Design review of a minibinder against a DUF6957 domain-containing protein

The target is a DUF6957 domain-containing protein from Gammaproteobacteria.

Target sequence: MDDLKKVSYLLYAPGEVMPGIEMSLAEACARGSAAALLDEVPFCVVRDWIWIDLIVPDAIRETLQAAGQQPAMVYAGRVLYDSANRFQEGDWVRTTQLIEFADGCIFRTRNTRYVLAGPGARKSAELTTVLKIF

Starting binder sequence: MKSLEIFEEKLEKFLEKNKDDAYAQGDIRIPKDEEEDEGDIYVDVDLYKNSDGKLELFLNFNSADSGFSAKATDEEKEKFHKVANKALKKFQ

Folding the sequences together gives this model.
Amino acid sequence: MDDLKKVSYLLYAPGEVMPGIEMSLAEACARGSAAALLDEVPFCVVRDWIWIDLIVPDAIRETLQAAGQQPAMVYAGRVLYDSANRFQEGDWVRTTQLIEFADGCIFRTRNTRYVLAGPGARKSAELTTVLKIF
Amino acid sequence: MKSLEIFEEKLEKFLEKNKDDAYAQGDIRIPKDEEEDEGDIYVDVDLYKNSDGKLELFLNFNSADSGFSAKATDEEKEKFHKVANKALKKFQ
């Protein structure tokens, strides 16, 4: 019950508005394709995204730093396109932790560049709350 | 049924390898049982040691970071969760 309340609050309560970059699917794919040429990491265009700043204990923060990761994840309610056909249009996604954020819209994780299309929200949550989404 | 056995085997190896860490991340590739599906199910797994020293295991079937060629059905997800809970008990 308490976990259900935490996940529901994370997904559906208001958060800080991030204006993002409004773009068409074609523009998003062009940005993702251009970025993917640099290191061949596939890209995934998403809308209705939430940037989640992760609240983590120090031991976990150190683990993330050793892996080149930062304590942030994205939940996106709607995938528009995935260059490696890993998702169908309309699927939702919860990413792994951030490696690099670039150009105001490219959220890179270890295996994917997420193109964050349009506005989203920014929230904070404990890592374990985010891991319980589903 | 081979997919459940493969998942359990790989998960137990992941648990044995990481049981003493504060936090560990991994992914498990599971072939589908049905021949019409030409892909694997990919599951992100996270192992977290809480403040009481107890292990918590989390599965994510919706992450591009694991790779994706086939989706798990709700029935498959339920069975994977049951197997995961059974496996985790061995490490508490």
């Amino acid at each position: 019950m308490d976990d259900l309340k935490k996940v529901s609050y994370l997904l559906y309560a208001p958060g800080e508005v991030m204006p993002g970059i409004e773009m068409s699917l074609a523009e998003a794919c062009a940005r993702g394709s251009a970025a993917a040429l640099l290191d061949e990491v596939p890209f995934c265009v998403v809308r209705d995204w939430i940037w989640i700043d992760l609240i983590v204990p120090d031991a976990i923060r150190e683990t993330l730093q050793a892996a080149g990761q930062q304590p942030a994840m994205v939940y996106a309610g709607r995938v528009l396109y995935d260059s490696a056909n890993r998702f169908q249009e309309g699927d939702w996604v919860r990413t792994t932790q951030l490696i690099e954020f670039a150009d105001g819209c490219i959220f890179r994780t270890r295996n994917t560049r997420y193109v964050l299309a349009g506005p989203g929200a920014r929230k904070s949550a404990e890592l374990t709350t985010v891991l319980k989404i589903f | 049924m081979k997919s459940l056995e493969i998942f359990e085997e790989k998960l137990e190896k992941f648990l044995e390898k990481n049981k003493d860490d504060a936090y560990a991340q991994g992914d498990i590739r599971i072939p589908k049982d049905e021949e019409e599906d030409e892909g694997d199910i990919y599951v992100d797994v996270d192992l977290y040691k809480n403040s009481d020293g107890k292990l918590e295991l989390f599965l994510n079937f919706n992450s591009a970071d694991s790779g994706f060629s086939a989706k798990a059905t709700d029935e498959e997800k339920e069975k994977f969760h049951k197997v995961a809970n059974k496996a985790l008990k061995k490490f508490q």

All structures and binding effects described here are computed predictions, not measurements.

Leu59→Phe/Phe68→Leu is predicted to be neutral, so the starting design remains the template, the best design so far. The binder's Phe59 only grazes target Arg94 and Leu131, while Leu68 trades faint contact with target Asn85 and Arg86 for equally faint contact with Ala84. Neither hydrophobic side chain finds much surface to bury.

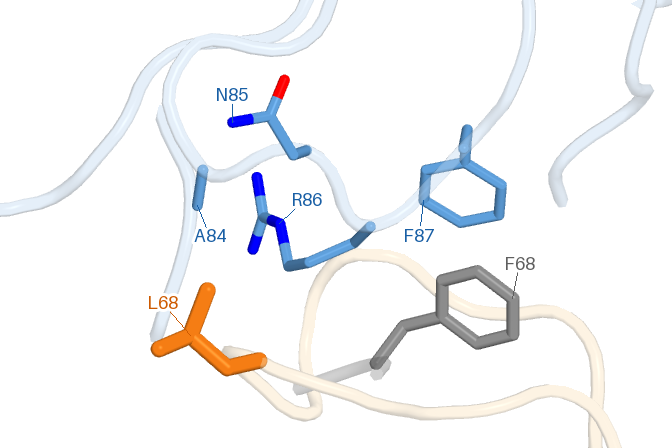
Phe68→Leu near target Ala84, Asn85, Arg86 and Phe87, with the old side chain gray, the new one orange and target residues blue. The close-ups each come from a single predicted structure, whose polar contacts are dashed; the text counts only contacts that most of the models share.

Ala22→Pro/Asp44→Glu/Ser63→Pro ranks higher and becomes the template. In the binder's loops, Pro22 settles against target Ala59, and Pro63 replaces serine's hydrogen bond to the target Arg94 backbone with packing on Phe87. On the second strand, the longer Glu44 forms a salt bridge with target Arg94, whereas aspartate paired with Arg110. Added nonpolar contact and stiffer loops may outweigh the loss of several hydrogen bonds to the Arg94 backbone, though no swap is tested alone.

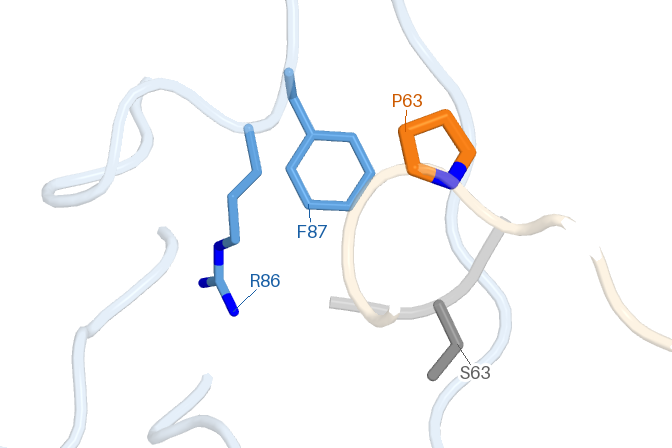
Ser63→Pro beside target Arg86 and Phe87, with the old binder laid onto the new pose.

Tyr23→Met/Asp46→Glu scores far below the template, and no reliable pose emerges. On the binder's first strand, Tyr23 lies against target Ile60, Leu64 and Leu127 and hydrogen bonds to Gln97, while Asp46, on the second, rests on target Leu131. Methionine has neither the broad ring nor the hydroxyl, a plausible cause of the drop, although Glu46 may contribute.

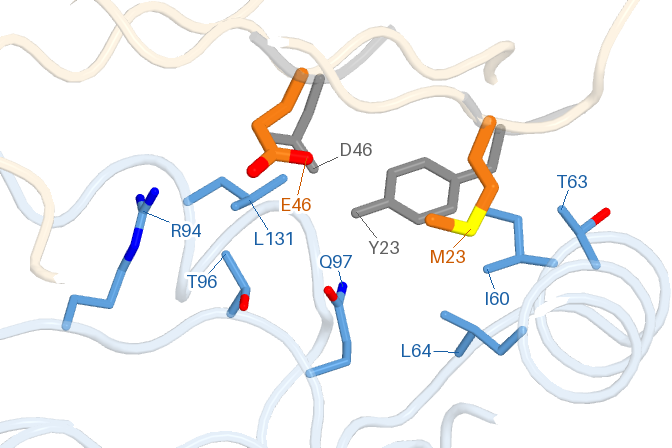
Tyr23→Met/Asp46→Glu with target Ile60, Leu64, Gln97 and Leu131.

Predicted affinity is much lower for Asp46→Gln/Phe58→Ala/Phe68→Gly. Phe58, on the binder's third strand, covers Thr128, Leu131 and Lys132 of a target helix, and alanine keeps only Leu131. Gln46 still meets that leucine, and Gly68 has only marginal contact, like the residue it replaces. Lost aromatic packing at 58 is the likeliest explanation.

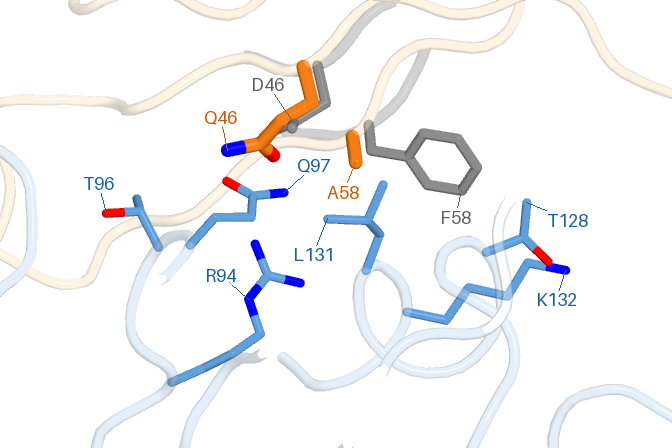
Phe58→Ala and Asp46→Gln near target Thr128, Leu131 and Lys132.

Tyr48→Phe/Glu56→Ala/Asn60→Leu ranks far lower. On the binder's second strand, Phe48 keeps tyrosine's packing on target Ile60, Leu127 and Thr128 and adds Leu131. On the third, Ala56 gives up a slight touch on target Thr128, and Leu60 only brushes target Arg94, where asparagine packed. These modest contact changes do not explain so large a loss.

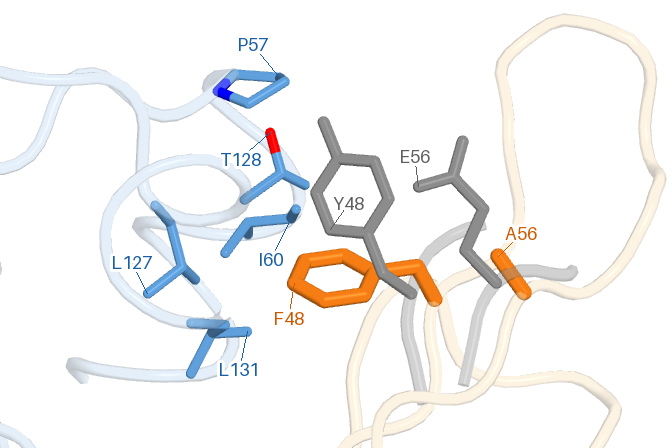
Tyr48→Phe and Glu56→Ala near target Ile60, Leu127, Thr128 and Leu131.

The variant Gln25→Arg/Glu44→Lys/Phe58→Gly is predicted to be deleterious. The binder's Arg25 keeps a hydrogen bond to target Gln69 but puts positive charge beside Arg110, with which glutamine hydrogen bonded. Lys44 rests on target Thr96 and cannot pair with Arg94, and the salt bridge from binder Asp27 to target Arg110 also disappears. Gly58 scarcely reaches target Leu131. Both charge mismatch and lost packing could be responsible.

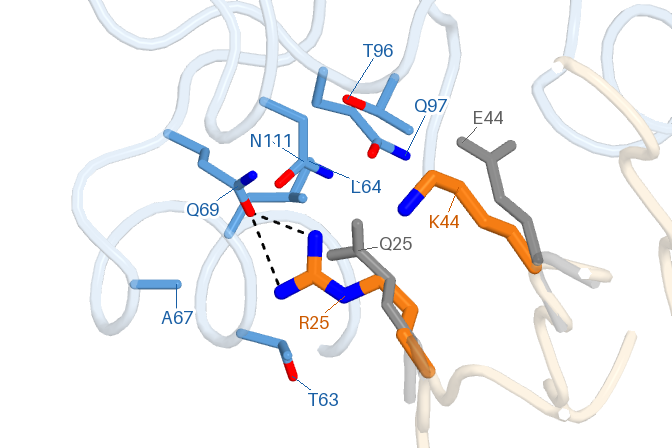
Gln25→Arg/Glu44→Lys near target Gln69, Thr96, Gln97 and Asn111.

Glu44→Asp/Gly67→Trp scores below the template. The binder's Asp44 keeps the charge but loses the salt bridge to target Arg94 and merely skims Thr96, which suggests that reach matters here. The loop residue Trp67 hardly contacts target Ala84, and replacing a flexible glycine may carry its own cost.

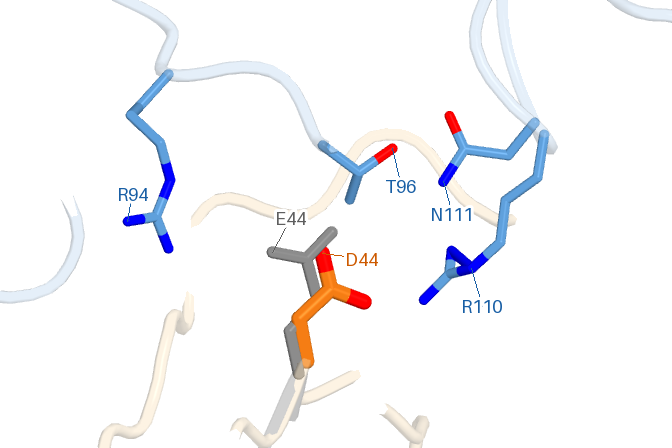
Glu44→Asp among target Arg94, Thr96, Arg110 and Asn111.

With Asp46→Met/Asn60→Trp/Asp65→Thr, predicted affinity falls sharply. The binder's Trp60 extends its packing from target Arg94 to Met73 and Leu131, and hydrogen bonds to the Leu131 backbone. Met46 stays on that leucine, and Thr65 grazes target Asn111. However, binder Tyr48 loses target Leu127 and binder Phe58 loses target Thr128, so the added bulk may push these rings out of place.

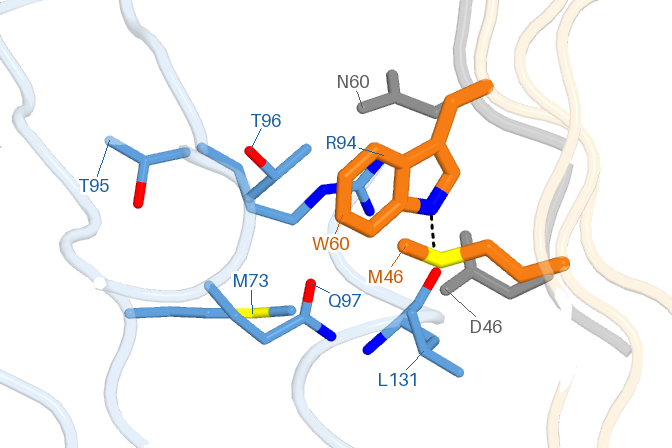
Asn60→Trp and Asp46→Met near target Met73, Arg94 and Leu131.

Phe58→Ala/Asn60→Glu/Asp65→Lys ranks well below the template. The binder's Glu60 gains a salt bridge to target Arg94, but Ala58 again holds only Leu131, and Lys65 brings a like charge near target Arg110. The pose shifts, and binder Tyr48 leaves target Ile60 and Leu127. The new ion pair apparently cannot make up for the rest.

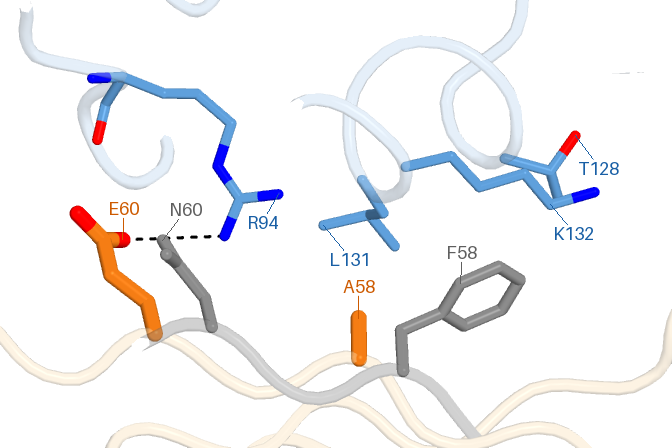
Phe58→Ala and Asn60→Glu with target Arg94, Thr128, Leu131 and Lys132.

Pro22→Val/Tyr23→His/Asp46→Ala is predicted to be strongly deleterious and yields no dependable pose. The swaps alter the binder residues that meet target Ala59, the Ile60/Leu64/Leu127 patch and Leu131, respectively. Histidine is smaller and more polar than tyrosine and probably suits that hydrophobic patch poorly. Both variants that replace Tyr23 lack a trustworthy pose, though both also change position 46.

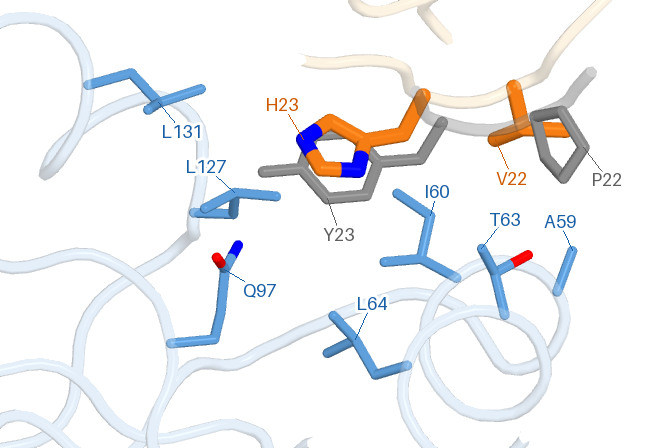
Tyr23→His and Pro22→Val near target Ala59, Ile60, Leu64, Gln97 and Leu127.

Predicted affinity is lower for Asp46→Glu/Phe58→Leu/Phe68→Leu. The binder's Leu58 keeps target Leu131 and Lys132 but misses Thr128, and binder Tyr48 slips off target Ile60 and Leu127. Leucine seems an incomplete substitute for the ring, even with Leu68 now packing on target Asn85. Glu46 stays on target Leu131 in an intact complex, pointing to Met23 as the likelier reason the earlier Glu46 variant lost its pose.

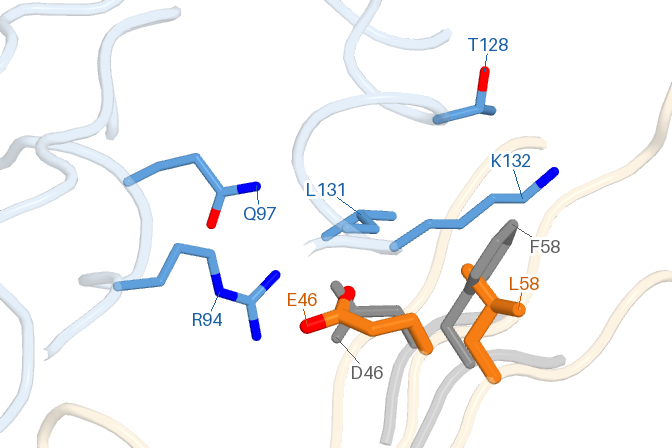
Phe58→Leu and Asp46→Glu beside target Thr128, Leu131 and Lys132.

Asp46→Asn/Asp65→Gly scores above the template and replaces it. The binder's Asn46 packs on target Leu131 as aspartate did, with similar size but no charge against the nonpolar side chain. Asp65 hydrogen bonded to target Thr96, Thr109 and Thr112 in the starting design, but has no stable contact once the proline-containing variant is adopted. Gly65 makes a backbone hydrogen bond to target Arg86, perhaps because the loop can bend more freely. Either swap could supply the gain.

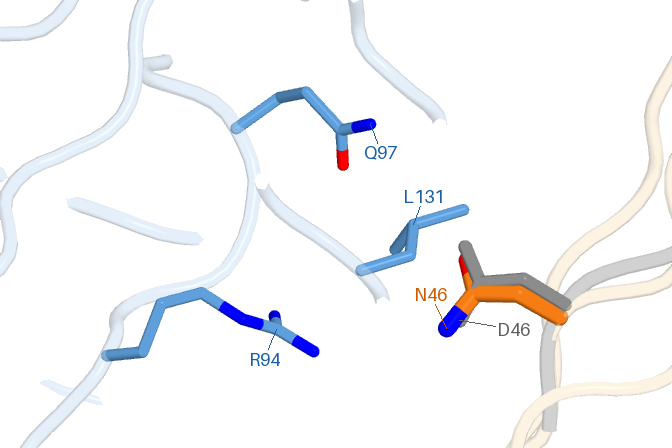
Asp46→Asn with target Arg94, Gln97 and Leu131.

Tyr48→Lys/Ala64→Gly/Phe68→Trp ranks much lower than this new template. The binder's Lys48 retains target Ile60 but loses Leu127 and Thr128, as might be expected when a thin, charged chain replaces a ring. In the loop, Gly64 keeps alanine's backbone hydrogen bond to target Asn111 but not the one to Arg86. Trp68 finds no lasting contact.

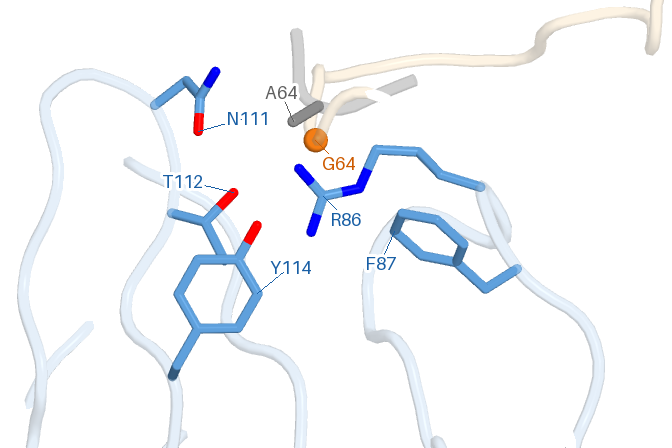
Ala64→Gly near target Arg86, Phe87 and Asn111.

Tyr42→Thr/Phe68→Gly/Ser69→Thr is predicted to be beneficial and is carried forward as the template. None of the replaced binder residues has a stable target contact. Thr42, on the second strand, has none either, while in the loop Gly68 and Thr69 lightly touch target Arg86 and Asn85, respectively. The contacts do not account for the gain. Gly68 also appeared in the poorly ranked Gln46/Ala58 variant, which suggests that its partners caused that loss.

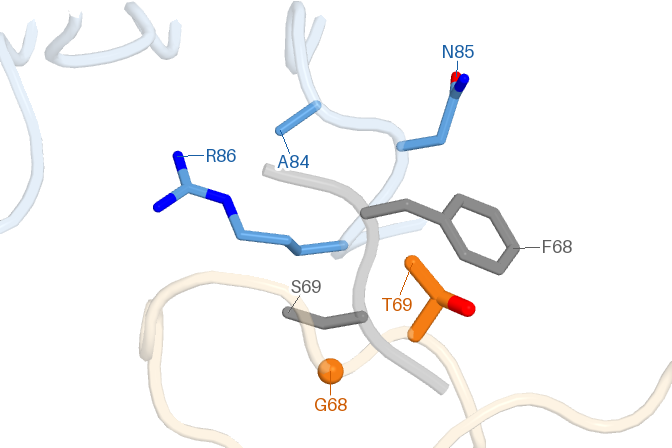
Ser69→Thr and Phe68→Gly beside target Ala84, Asn85 and Arg86.

Glu36→Asn/Val45→Asp/Ala64→Gly lowers predicted affinity. Binder positions 36 and 45 stay clear of the target, though aspartate is a poor strand former and could unsettle the sheet at 45. Gly64 again loses the backbone hydrogen bond to target Arg86, along with alanine's packing on Phe87. The repeated pattern suggests that the methyl group helps seat this loop.

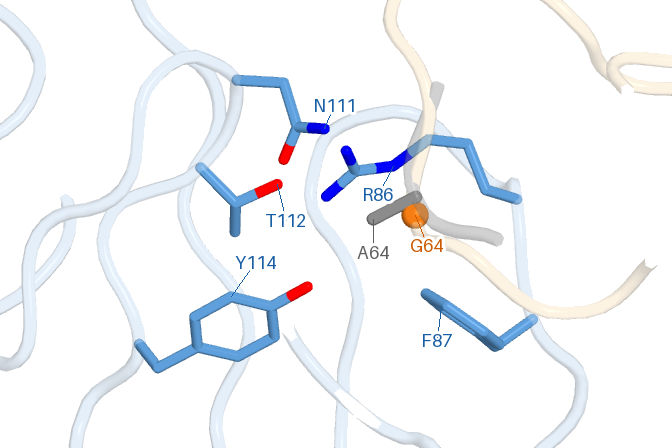
Ala64→Gly with target Arg86, Phe87, Asn111 and Tyr114.

Glu12→Lys/Leu55→Tyr/His81→Arg ranks level with the template and is not kept. Binder positions 12, in the first helix, and 55, on the third strand, make no steady contact before or after. Arg81, in the second helix, just reaches target Phe134. All sit outside the main interface, consistent with the unchanged rank.

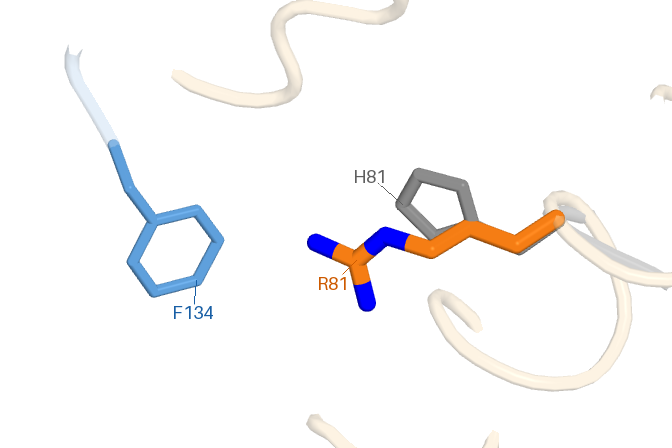
His81→Arg near target Phe134.

The best design overall carries Ala22→Pro/Tyr42→Thr/Asp44→Glu/Asp46→Asn/Ser63→Pro/Asp65→Gly/Phe68→Gly/Ser69→Thr. It ranks far above the starting design, and its interface is predicted with confidence.

Final binder sequence: MKSLEIFEEKLEKFLEKNKDDPYAQGDIRIPKDEEEDEGDITVEVNLYKNSDGKLELFLNFNPAGSGGTAKATDEEKEKFHKVANKALKKFQ

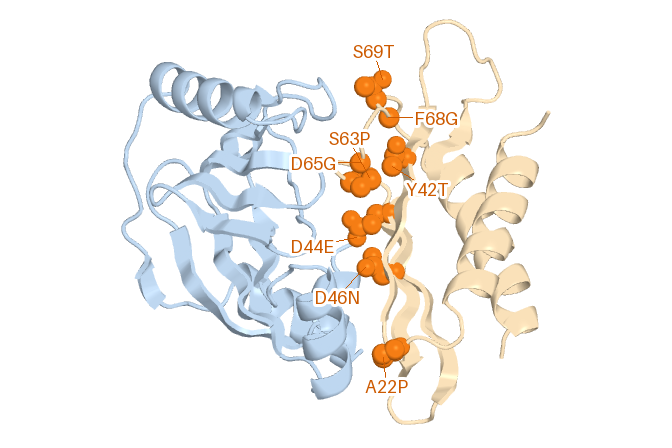
The whole final complex, with the target pale blue, the binder pale orange and side chains that differ from the start as orange spheres.

The predictions favor aromatic coverage of the target's helical surface, although every inference here rests on combined swaps. Binder Tyr23 covers target Ile60, Leu64 and Leu127 and hydrogen bonds to Gln97. Binder Tyr48 spans target Ile60, Leu127 and Thr128, and binder Phe58 covers target Thr128, Leu131 and Lys132. Every variant replacing one of these rings ranks lower. Beside them, the preferred binder residues are Pro22 against target Ala59 and a small, neutral Asn46 against target Leu131.

Around the target's arginines, the models prefer acidic or neutral polar partners: binder Glu44 to reach target Arg94, and binder Asp27 and Gln25 for target Arg110. Binder Lys71 pairs with target Asp91. The binder loop facing target Arg86, Phe87, Trp92 and Asn111 does best with Asn62, Pro63, Ala64 and Gly65, compact residues that allow close packing and backbone hydrogen bonds, and it needs no large side chain at 68. The predictions argue against smaller residues at binder positions 23, 48 and 58, positive charge at 25, 44 or 65, added bulk at 46 and 60, and glycine at 64.